# A minibinder against methylglutaconyl-CoA hydratase, swap by swap

We start with a 63-residue minibinder that lays its first and third helices against a mostly helical face of our target, methylglutaconyl-CoA hydratase from Gammaproteobacteria. Every structure and outcome here is a model's prediction, untested by experiment.

Here is the target: MTQFDFIQKDTENSVCTLTLNRPDKHNAFNEQVIFELKCALQQADKEENNRVIIIKAEGSNFCAGADLNWMKRMAEFTREENEADALAFADLLQLLSRLSKPTIALIQGRVMGGGVGLVACCDIAIAVKDAQFCFSEVKLGLVPATIAPYIIRSIGYSSARRYFLTAEVFNAVAAEKIGLIHQVINEKTELLSTGHHFAELIIKNGPHALSIAKQLLNDLCPITENIVSQTADLLANIRTSPEAREGIQKFLKGKI

And here is the starting binder: MEIYYEKQAKFIREMAKKKGVDKEEVEKALEEAKEEFERTGDRYELWLWFTDIYEYVKLYKGK

This is the structural model for those sequences.
């Protein structure tokens, strides 16, 4: 069984559970988390012993934004390095959204930026009522470029426009109302059992039919390779702008 | 796309060094993945290679 540094992978009763396991960093993304999660997702998708993939997080937060050391490295990246970095994350989202097996996100605490994109790429998302969601990119002079196609598919243009531009925090009730998540629960301790309930519903169905149904949805609402590349390119361009450089420096200094 | 490849391959090389996997063996597998990627431009297929190589490296027991 493969071991990851930042992802815990466990398979039991036809369910593969991938746990984000950097709780001391609030499960913030960095290059290695992105790399490991892509590998874990591919392993889980090809394994015959599981039917459903659950994505959850250890600790108090699902994914509270960008890792500080990652932000420091971004500030020193060339334009070409920024593009490769953005594309690596865009490829994670595309992989997750196109997996043949159904995916369930179990959400507690804060979900920021790329973490909201991860949620939007899962088939089913369940959140504790006091979970907090935010597209904070514009506060830094950035834009939520790589996640945007998936967010628009989930919450529509009108809601995406509001939350992208205001960078306001919204809770699970608001997230459910706009279609980002599918169920709100009261207690964090109910997350896993609720996730397994949805997994049991899925497992009773034909696995080939489920894969075809997911592919049908993606074919009818496609996010093309050109879109993936264009959003990564846009993000790379924005990262080098004067506004974004200043915003990133303020973030690294704790001023925003 | 060479920068994209190298940024990802870095994690495999770092783990291989940590685990004491034969450097020549790892580089041969990575070279094969790189050559196929240069031919096709297919990032999905590259990730199949990376996943397989990383799994081998992570499970390496040493000899």
């Amino acid at each position: 069984m493969t071991q990851f540094d930042f992802i815990q992978k466990d398979t039991e009763n036809s369910v593969c559970t991938l746990t984000l396991n950097r709780p001391d960093k609030h499960n913030a993304f960095n290059e290695q988390v992105i790399f490991e999660l892509k590998c874990a997702l591919q392993q889980a998708d090809k394994e015959e012993n599981n039917r459903v993939i659950i994505i959850k997080a250890e600790g108090s937060n699902f994914c509270a934004g960008a890792d500080l050391n990652w932000m420091k490295r971004m500030a020193e990246f060339t334009r070409e390095e920024n593009e490769a970095d953005a594309l690596a994350f865009a490829d994670l989202l595309q992989l997750l959204s196109r997996l043949s097996k159904p995916t369930i996100a179990l959400i507690q605490g804060r979900v920021m930026g790329g973490g909201v994109g991860l949620v939007a790429c899962c088939d089913i998302a369940i959140a504790v009522k006091d979970a907090q969601f935010c597209f904070s990119e514009v506060k830094l002079g950035l834009v939520p470029a790589t996640i945007a196609p998936y967010i628009i598919r989930s919450i529509g243009y009108s809601s995406a426009r509001r939350y992208f531009l205001t960078a306001e925090v919204f809770n699970a009730v608001a997230a459910e109302k706009i279609g980002l998540i599918h169920q709100v629960i009261n207690e964090k301790t109910e997350l896993l059992s609720t996730g397994h309930h949805f997994a049991e519903l899925i497992i009773k169905n034909g696995p080939h039919a489920l894969s075809i149904a997911k592919q049908l949805l993606n074919d009818l609402c496609p996010i093309t390779e050109n879109i993936v590349s264009q959003t990564a390119d846009l993000l790379a361009n924005i990262r080098t702008s004067p506004e974004a450089r200043e915003g990133i420096q303020k973030f690294l200094k704790g001023k925003i | 796309m060479e920068i994209y490849y190298e940024k990802q391959a870095k994690f495999i090389r770092e783990m291989a060094k940590k685990k004491g996997v034969d450097k020549e063996e790892v580089e041969k597998a990575l070279e094969e993945a790189k050559e196929e990627f240069e031919r096709t431009g297919d990032r999905y297929e590259l990730w199949l290679w990376f996943t397989d190589i990383y799994e081998y490296v992570k499970l390496y027991k040493g000899k």

Let's walk along helix 1. The binder's Ile3, Tyr4 and Lys7 meet the target between Glu80 and Asp91, while its Gln8, Phe11 and Ile12 gather around target Phe35.

On helix 3, binder Arg43 forms salt bridges with target Asp91 and Glu225. Binder residues from Trp47 to Tyr54 follow the target helix bearing Phe35, Lys38, Gln42 and Lys46, and the binder's Lys58 and Leu59 reach the target's N-terminal loop.

Each mutant is made from, and compared with, the best design so far, which we call the current lead.

## p.Tyr4Thr

We begin in helix 1 with p.Tyr4Thr, and computed binding goes down sharply. The tyrosine lies against target Ala84, Leu87 and Ala88 and hydrogen-bonds to Asp91. The mutant cannot be placed reliably, so we have no new contacts to inspect, but threonine is probably too short to span that patch. We keep tyrosine.

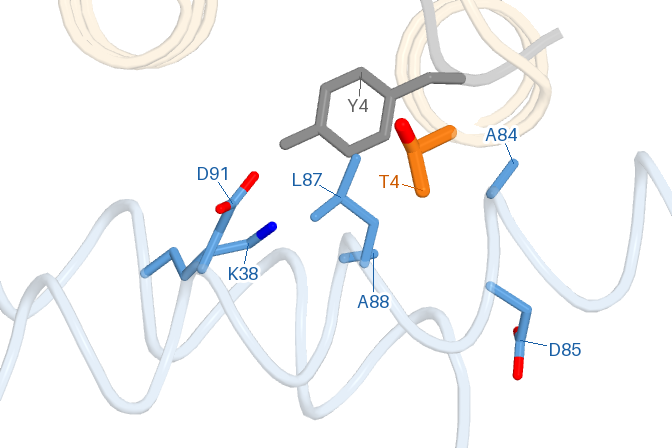
Here p.Tyr4Thr is laid onto the earlier pose, with the old side chain gray, the new one orange, and target residues including Leu87, Ala88 and Asp91 blue. The close-ups each come from a single predicted structure, whose polar contacts are dashed; the text counts only contacts that most of the models share.

## p.Glu55Leu

In helix 3, p.Glu55Leu is predicted to destabilize the complex severely. The glutamate only grazes target Thr2, Gln43 and Lys46, and the mutant has no trustworthy pose, so contacts explain little. Perhaps a negative charge suits these polar surroundings, near a lysine, better than a hydrocarbon does. Glutamate stays.

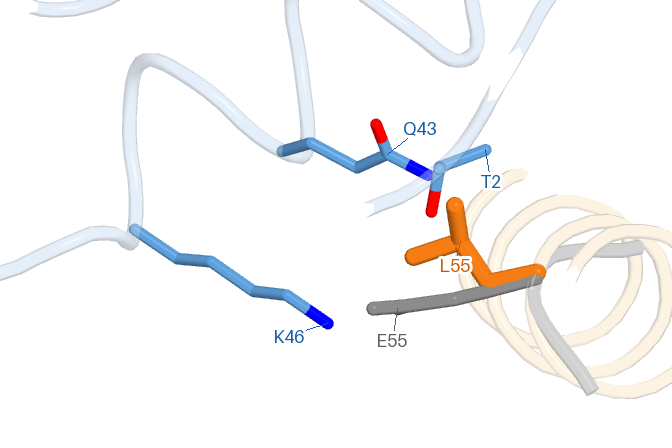
We see p.Glu55Leu superimposed on the earlier pose, beside target Thr2, Gln43 and Lys46.

## p.Lys58Arg

The p.Lys58Arg mutant is predicted to bind more tightly and becomes the current lead. Like lysine, arginine rests on target Gln3 and hydrogen-bonds to its backbone. It gives up the salt bridge to Asp5 but adds contact with Phe4, while binder Glu55 gains a hydrogen bond to target Gln43. Those gains may outweigh the lost charge pair.

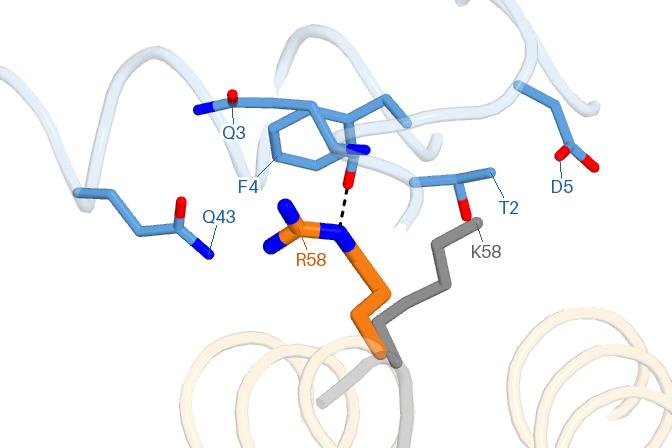
This is p.Lys58Arg with target Gln3, Phe4, Asp5 and Gln43.

## p.Leu59Asn

Next door, p.Leu59Asn is superior by the score, and we carry it forward. Leucine just brushes target Met1, and asparagine just brushes Thr2, so direct contact hardly accounts for the improvement. The effect may be indirect, since binder Arg58 gains a hydrogen bond to the backbone of target Thr2.

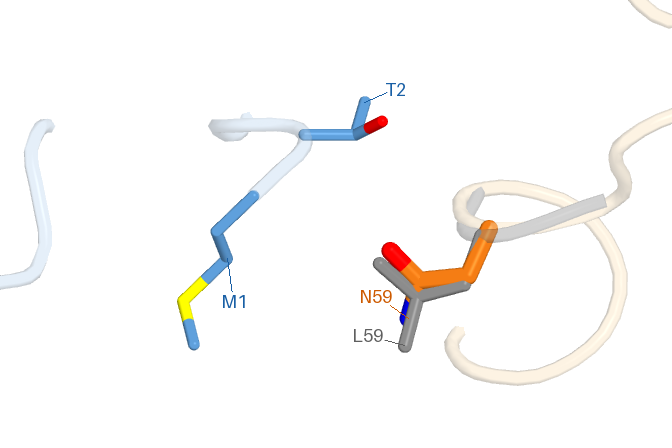
The swap p.Leu59Asn appears beside target Met1 and Thr2.

## p.Met15Lys

Back in helix 1, p.Met15Lys makes computed binding go up. Methionine scarcely reaches target Asp5, whereas lysine forms a salt bridge with it. Recall that this aspartate lost its partner at binder position 58; supplying another plausibly explains the gain. Binder Asn59 also settles against target Thr2. Lys15 joins the current lead.

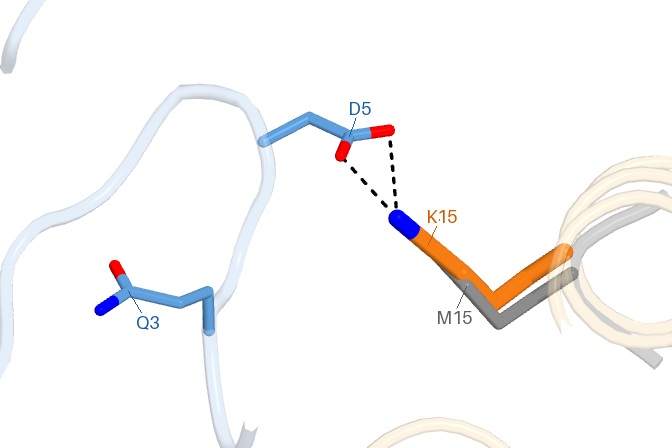
Here is p.Met15Lys with target Gln3 and Asp5.

## p.Trp47Gln

The helix 3 swap p.Trp47Gln is predicted to stabilize the complex, so we keep it. Tryptophan covers target Phe35, Lys38 and Cys39; glutamine lies along Lys38 and Gln42.

Notice what happens around it. Binder Gln8 gains a hydrogen bond to target Lys38, binder Lys7 trades packing for a salt bridge with target Asp85, and binder Leu48 nestles against target Gln42, although binder Tyr4 leaves target Ala84. A slimmer, polar side chain may let both helices seat themselves better.

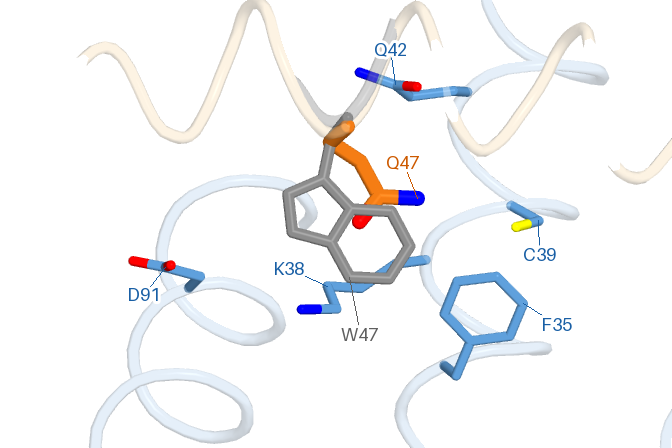
We see p.Trp47Gln among target Phe35, Lys38, Cys39 and Gln42.

## p.Gln47Tyr

At the same position, p.Gln47Tyr gives a mutant predicted to bind more weakly. Tyrosine takes up tryptophan's old contacts with target Phe35, Lys38 and Cys39, and binder Arg58 loses a hydrogen bond it now makes to target Gln43. Both aromatics trail glutamine, which suggests that a bulky ring fits this spot less well. Gln47 remains.

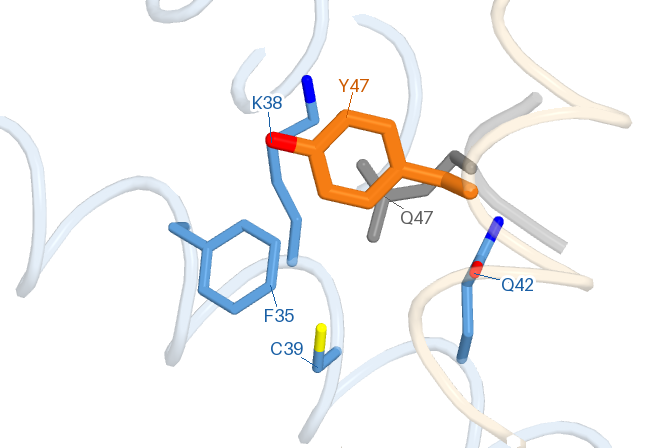
Target Phe35, Lys38, Cys39 and Gln42 are drawn with p.Gln47Tyr.

## p.Phe11Asn

With p.Phe11Asn in helix 1, computed binding holds about steady, and the current lead stands. Phenylalanine touches target Glu31, Gln32 and Phe35; asparagine keeps only Phe35, and binder Arg58 loses its bond to target Gln43. New packing may compensate, with binder Tyr4 on target Ala84 and binder Tyr44 on target Leu95.

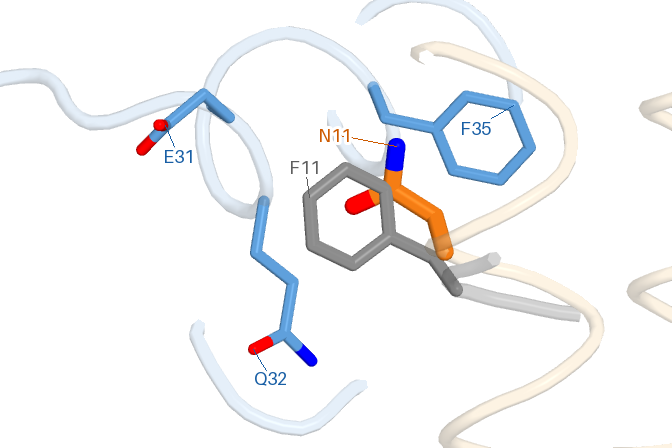
This view shows p.Phe11Asn with target Glu31, Gln32 and Phe35.

## p.Asn59Leu

The reversal p.Asn59Leu is roughly level by the score, so Asn59 stays. By now asparagine has no lasting contact with the target, while leucine rests on target Thr2. Asparagine's earlier advantage does not reappear, so it may depend on the rest of the sequence.

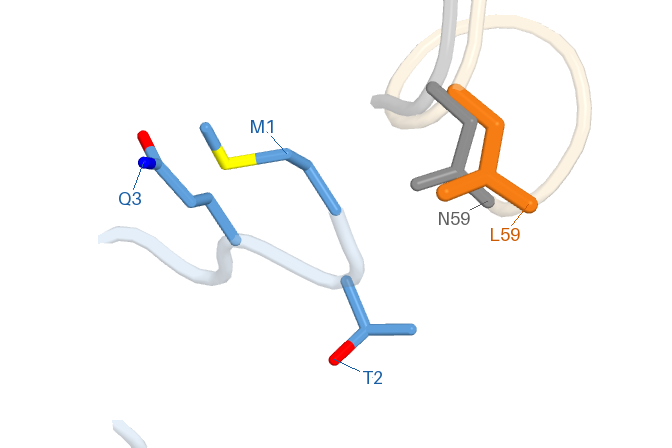
Here p.Asn59Leu is shown with target Met1, Thr2 and Gln3.

## p.Ile12Leu

The helix 1 mutant p.Ile12Leu is inferior by the score, and we keep isoleucine. Both isomers lean on target Phe35. Binder Arg58 loses its bond to target Gln43, but that also happens with p.Phe11Asn at no apparent cost. The branching of the side chain may matter, though the contacts leave the cause open.

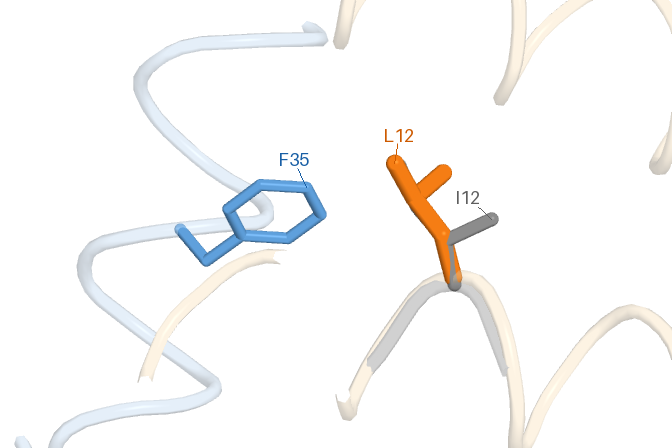
We look at p.Ile12Leu next to target Phe35.

## p.Arg58Gln

Returning to helix 3, p.Arg58Gln leaves computed binding essentially unchanged. Glutamine preserves the contact with target Phe4 and the hydrogen bond to Gln43, and adds one to the Gln3 backbone. Binder Lys18 and Glu55 gain salt bridges to target Asp5 and Lys46 respectively, while binder Leu48, Tyr54 and Glu55 shed other contacts. These changes may cancel, and we retain arginine.

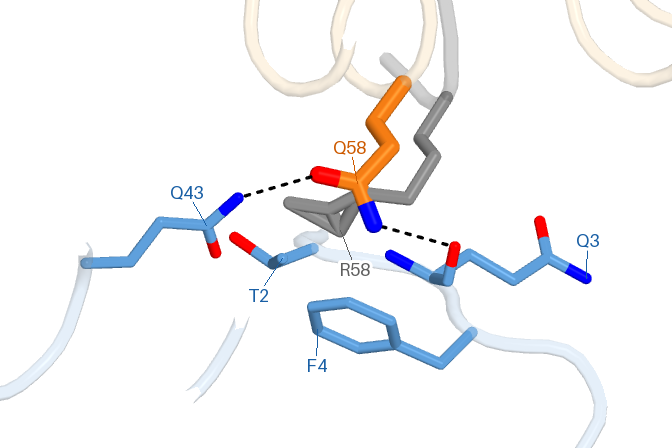
The swap p.Arg58Gln appears with target Thr2, Gln3, Phe4 and Gln43.

## p.Leu48Arg

Earlier in that helix, p.Leu48Arg is predicted to leave the complex about as stable as before. Either residue lies against target Gln42 and makes a backbone hydrogen bond to it, which may be why such different side chains both serve. Binder Thr51 gains packing on target Gln43 as binder Gln47 loses it on Gln42. Leucine stays.

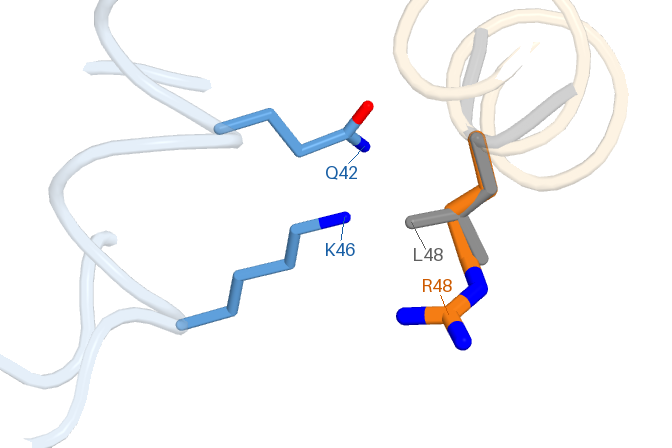
This is p.Leu48Arg beside target Gln42 and Lys46.

## p.Phe11His

By the score, p.Phe11His roughly ties with the current lead and is not adopted. Histidine's ring keeps phenylalanine's contacts with target Glu31, Gln32 and Phe35. Among other shifts, binder Tyr4 gains a hydrogen bond to target Lys38, and binder Arg58 loses its bond to target Gln43. Together with asparagine, this suggests that position 11 tolerates polarity.

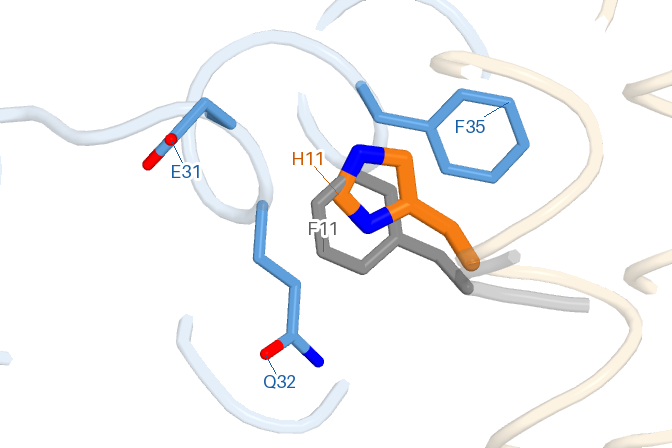
Target Glu31, Gln32 and Phe35 accompany p.Phe11His.

## p.Arg58Lys

The p.Arg58Lys mutant is predicted to bind about as tightly as the current lead. Lysine gives up the bond to target Gln43, but lies along Thr2, Gln3 and Phe4 and hydrogen-bonds to the Thr2 backbone, as binder Asn59 now does too. Arginine stays, although its earlier edge is absent in this background.

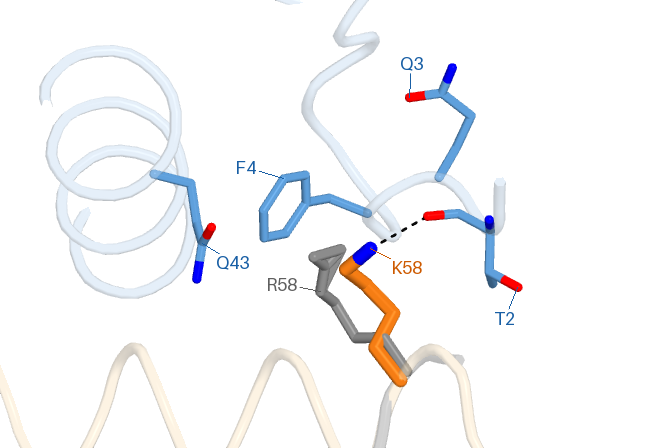
We see p.Arg58Lys with target Thr2, Gln3, Phe4 and Gln43.

## p.Arg58Leu

With p.Arg58Leu, computed binding hardly moves. Leucine sits against target Thr2 and Phe4, and the hydrogen bonds from binder positions 58 and 55 to target Gln43 both disappear. Nonpolar contact with the loop seems an adequate substitute. The current lead is unchanged.

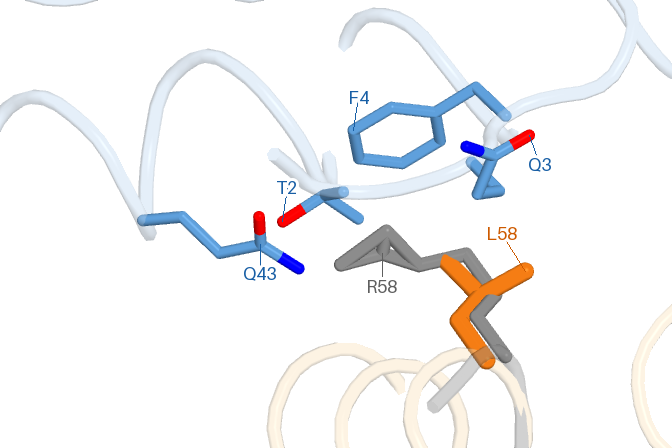
Here is p.Arg58Leu alongside target Thr2, Phe4 and Gln43.

## p.Arg58Ile

The p.Arg58Ile mutant is comparable by the score, so we keep arginine. Isoleucine contacts target Thr2, Gln3 and Phe4 but cannot hydrogen-bond to Gln43. Binder Glu55 exchanges its own bond to Gln43 for a salt bridge with target Lys46. Every residue tried at 58 in this background touches target Phe4, which may be what they need in common.

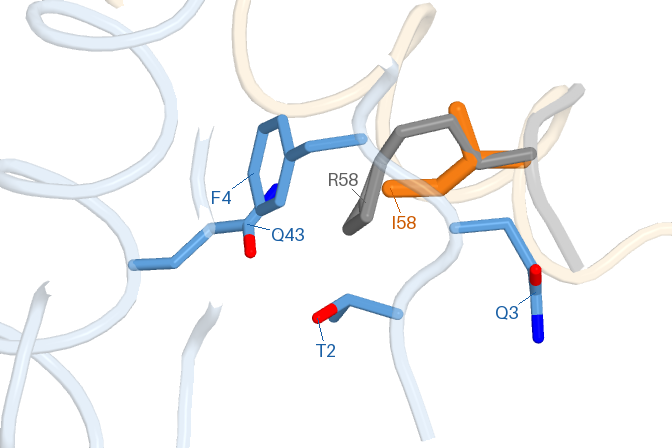
This view shows p.Arg58Ile with target Thr2, Gln3, Phe4 and Gln43.

## The swaps taken together

Our best design is p.Met15Lys + p.Trp47Gln + p.Lys58Arg + p.Leu59Asn. It is predicted to bind far more tightly than the start, and its interface is modelled with confidence.

Its sequence is: MEIYYEKQAKFIREKAKKKGVDKEEVEKALEEAKEEFERTGDRYELQLWFTDIYEYVRNYKGK

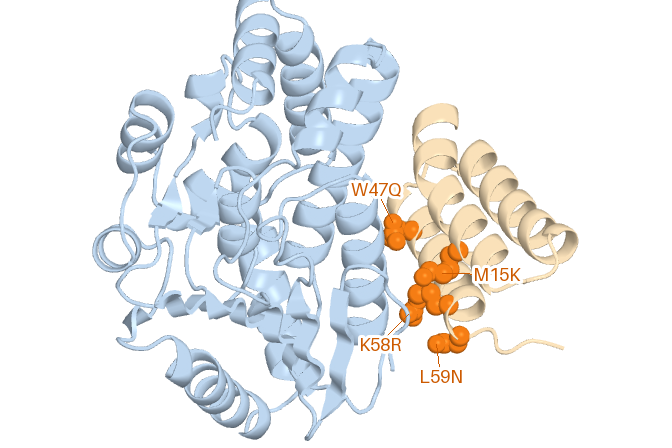
The whole complex has the target in pale blue and the binder in pale orange, with side chains that differ from the start as orange spheres.

So what does this target want? On helix 1, the predictions favor tyrosine at 4, spanning target Leu87 and Ala88 to reach Asp91, isoleucine at 12 against target Phe35, and a positive charge at 15 for target Asp5. On helix 3, they favor a slim, polar glutamine at 47, along target Lys38 and Gln42, and glutamate at 55, near target Gln43 and Lys46.

The modelled interface also rests on salt bridges from binder Lys7, Arg43 and Asp52, and on packing and hydrogen bonds from Gln8, Thr51 and Tyr54, though no mutant tests them. There is more freedom at binder positions 11, 48 and 59, and at 58, where charged, polar and aliphatic side chains all reach target Phe4.

What the predictions disfavor is shortening Tyr4 to threonine, replacing Glu55 with hydrophobic leucine, putting a bulky aromatic at 47, or treating leucine as interchangeable with isoleucine at 12.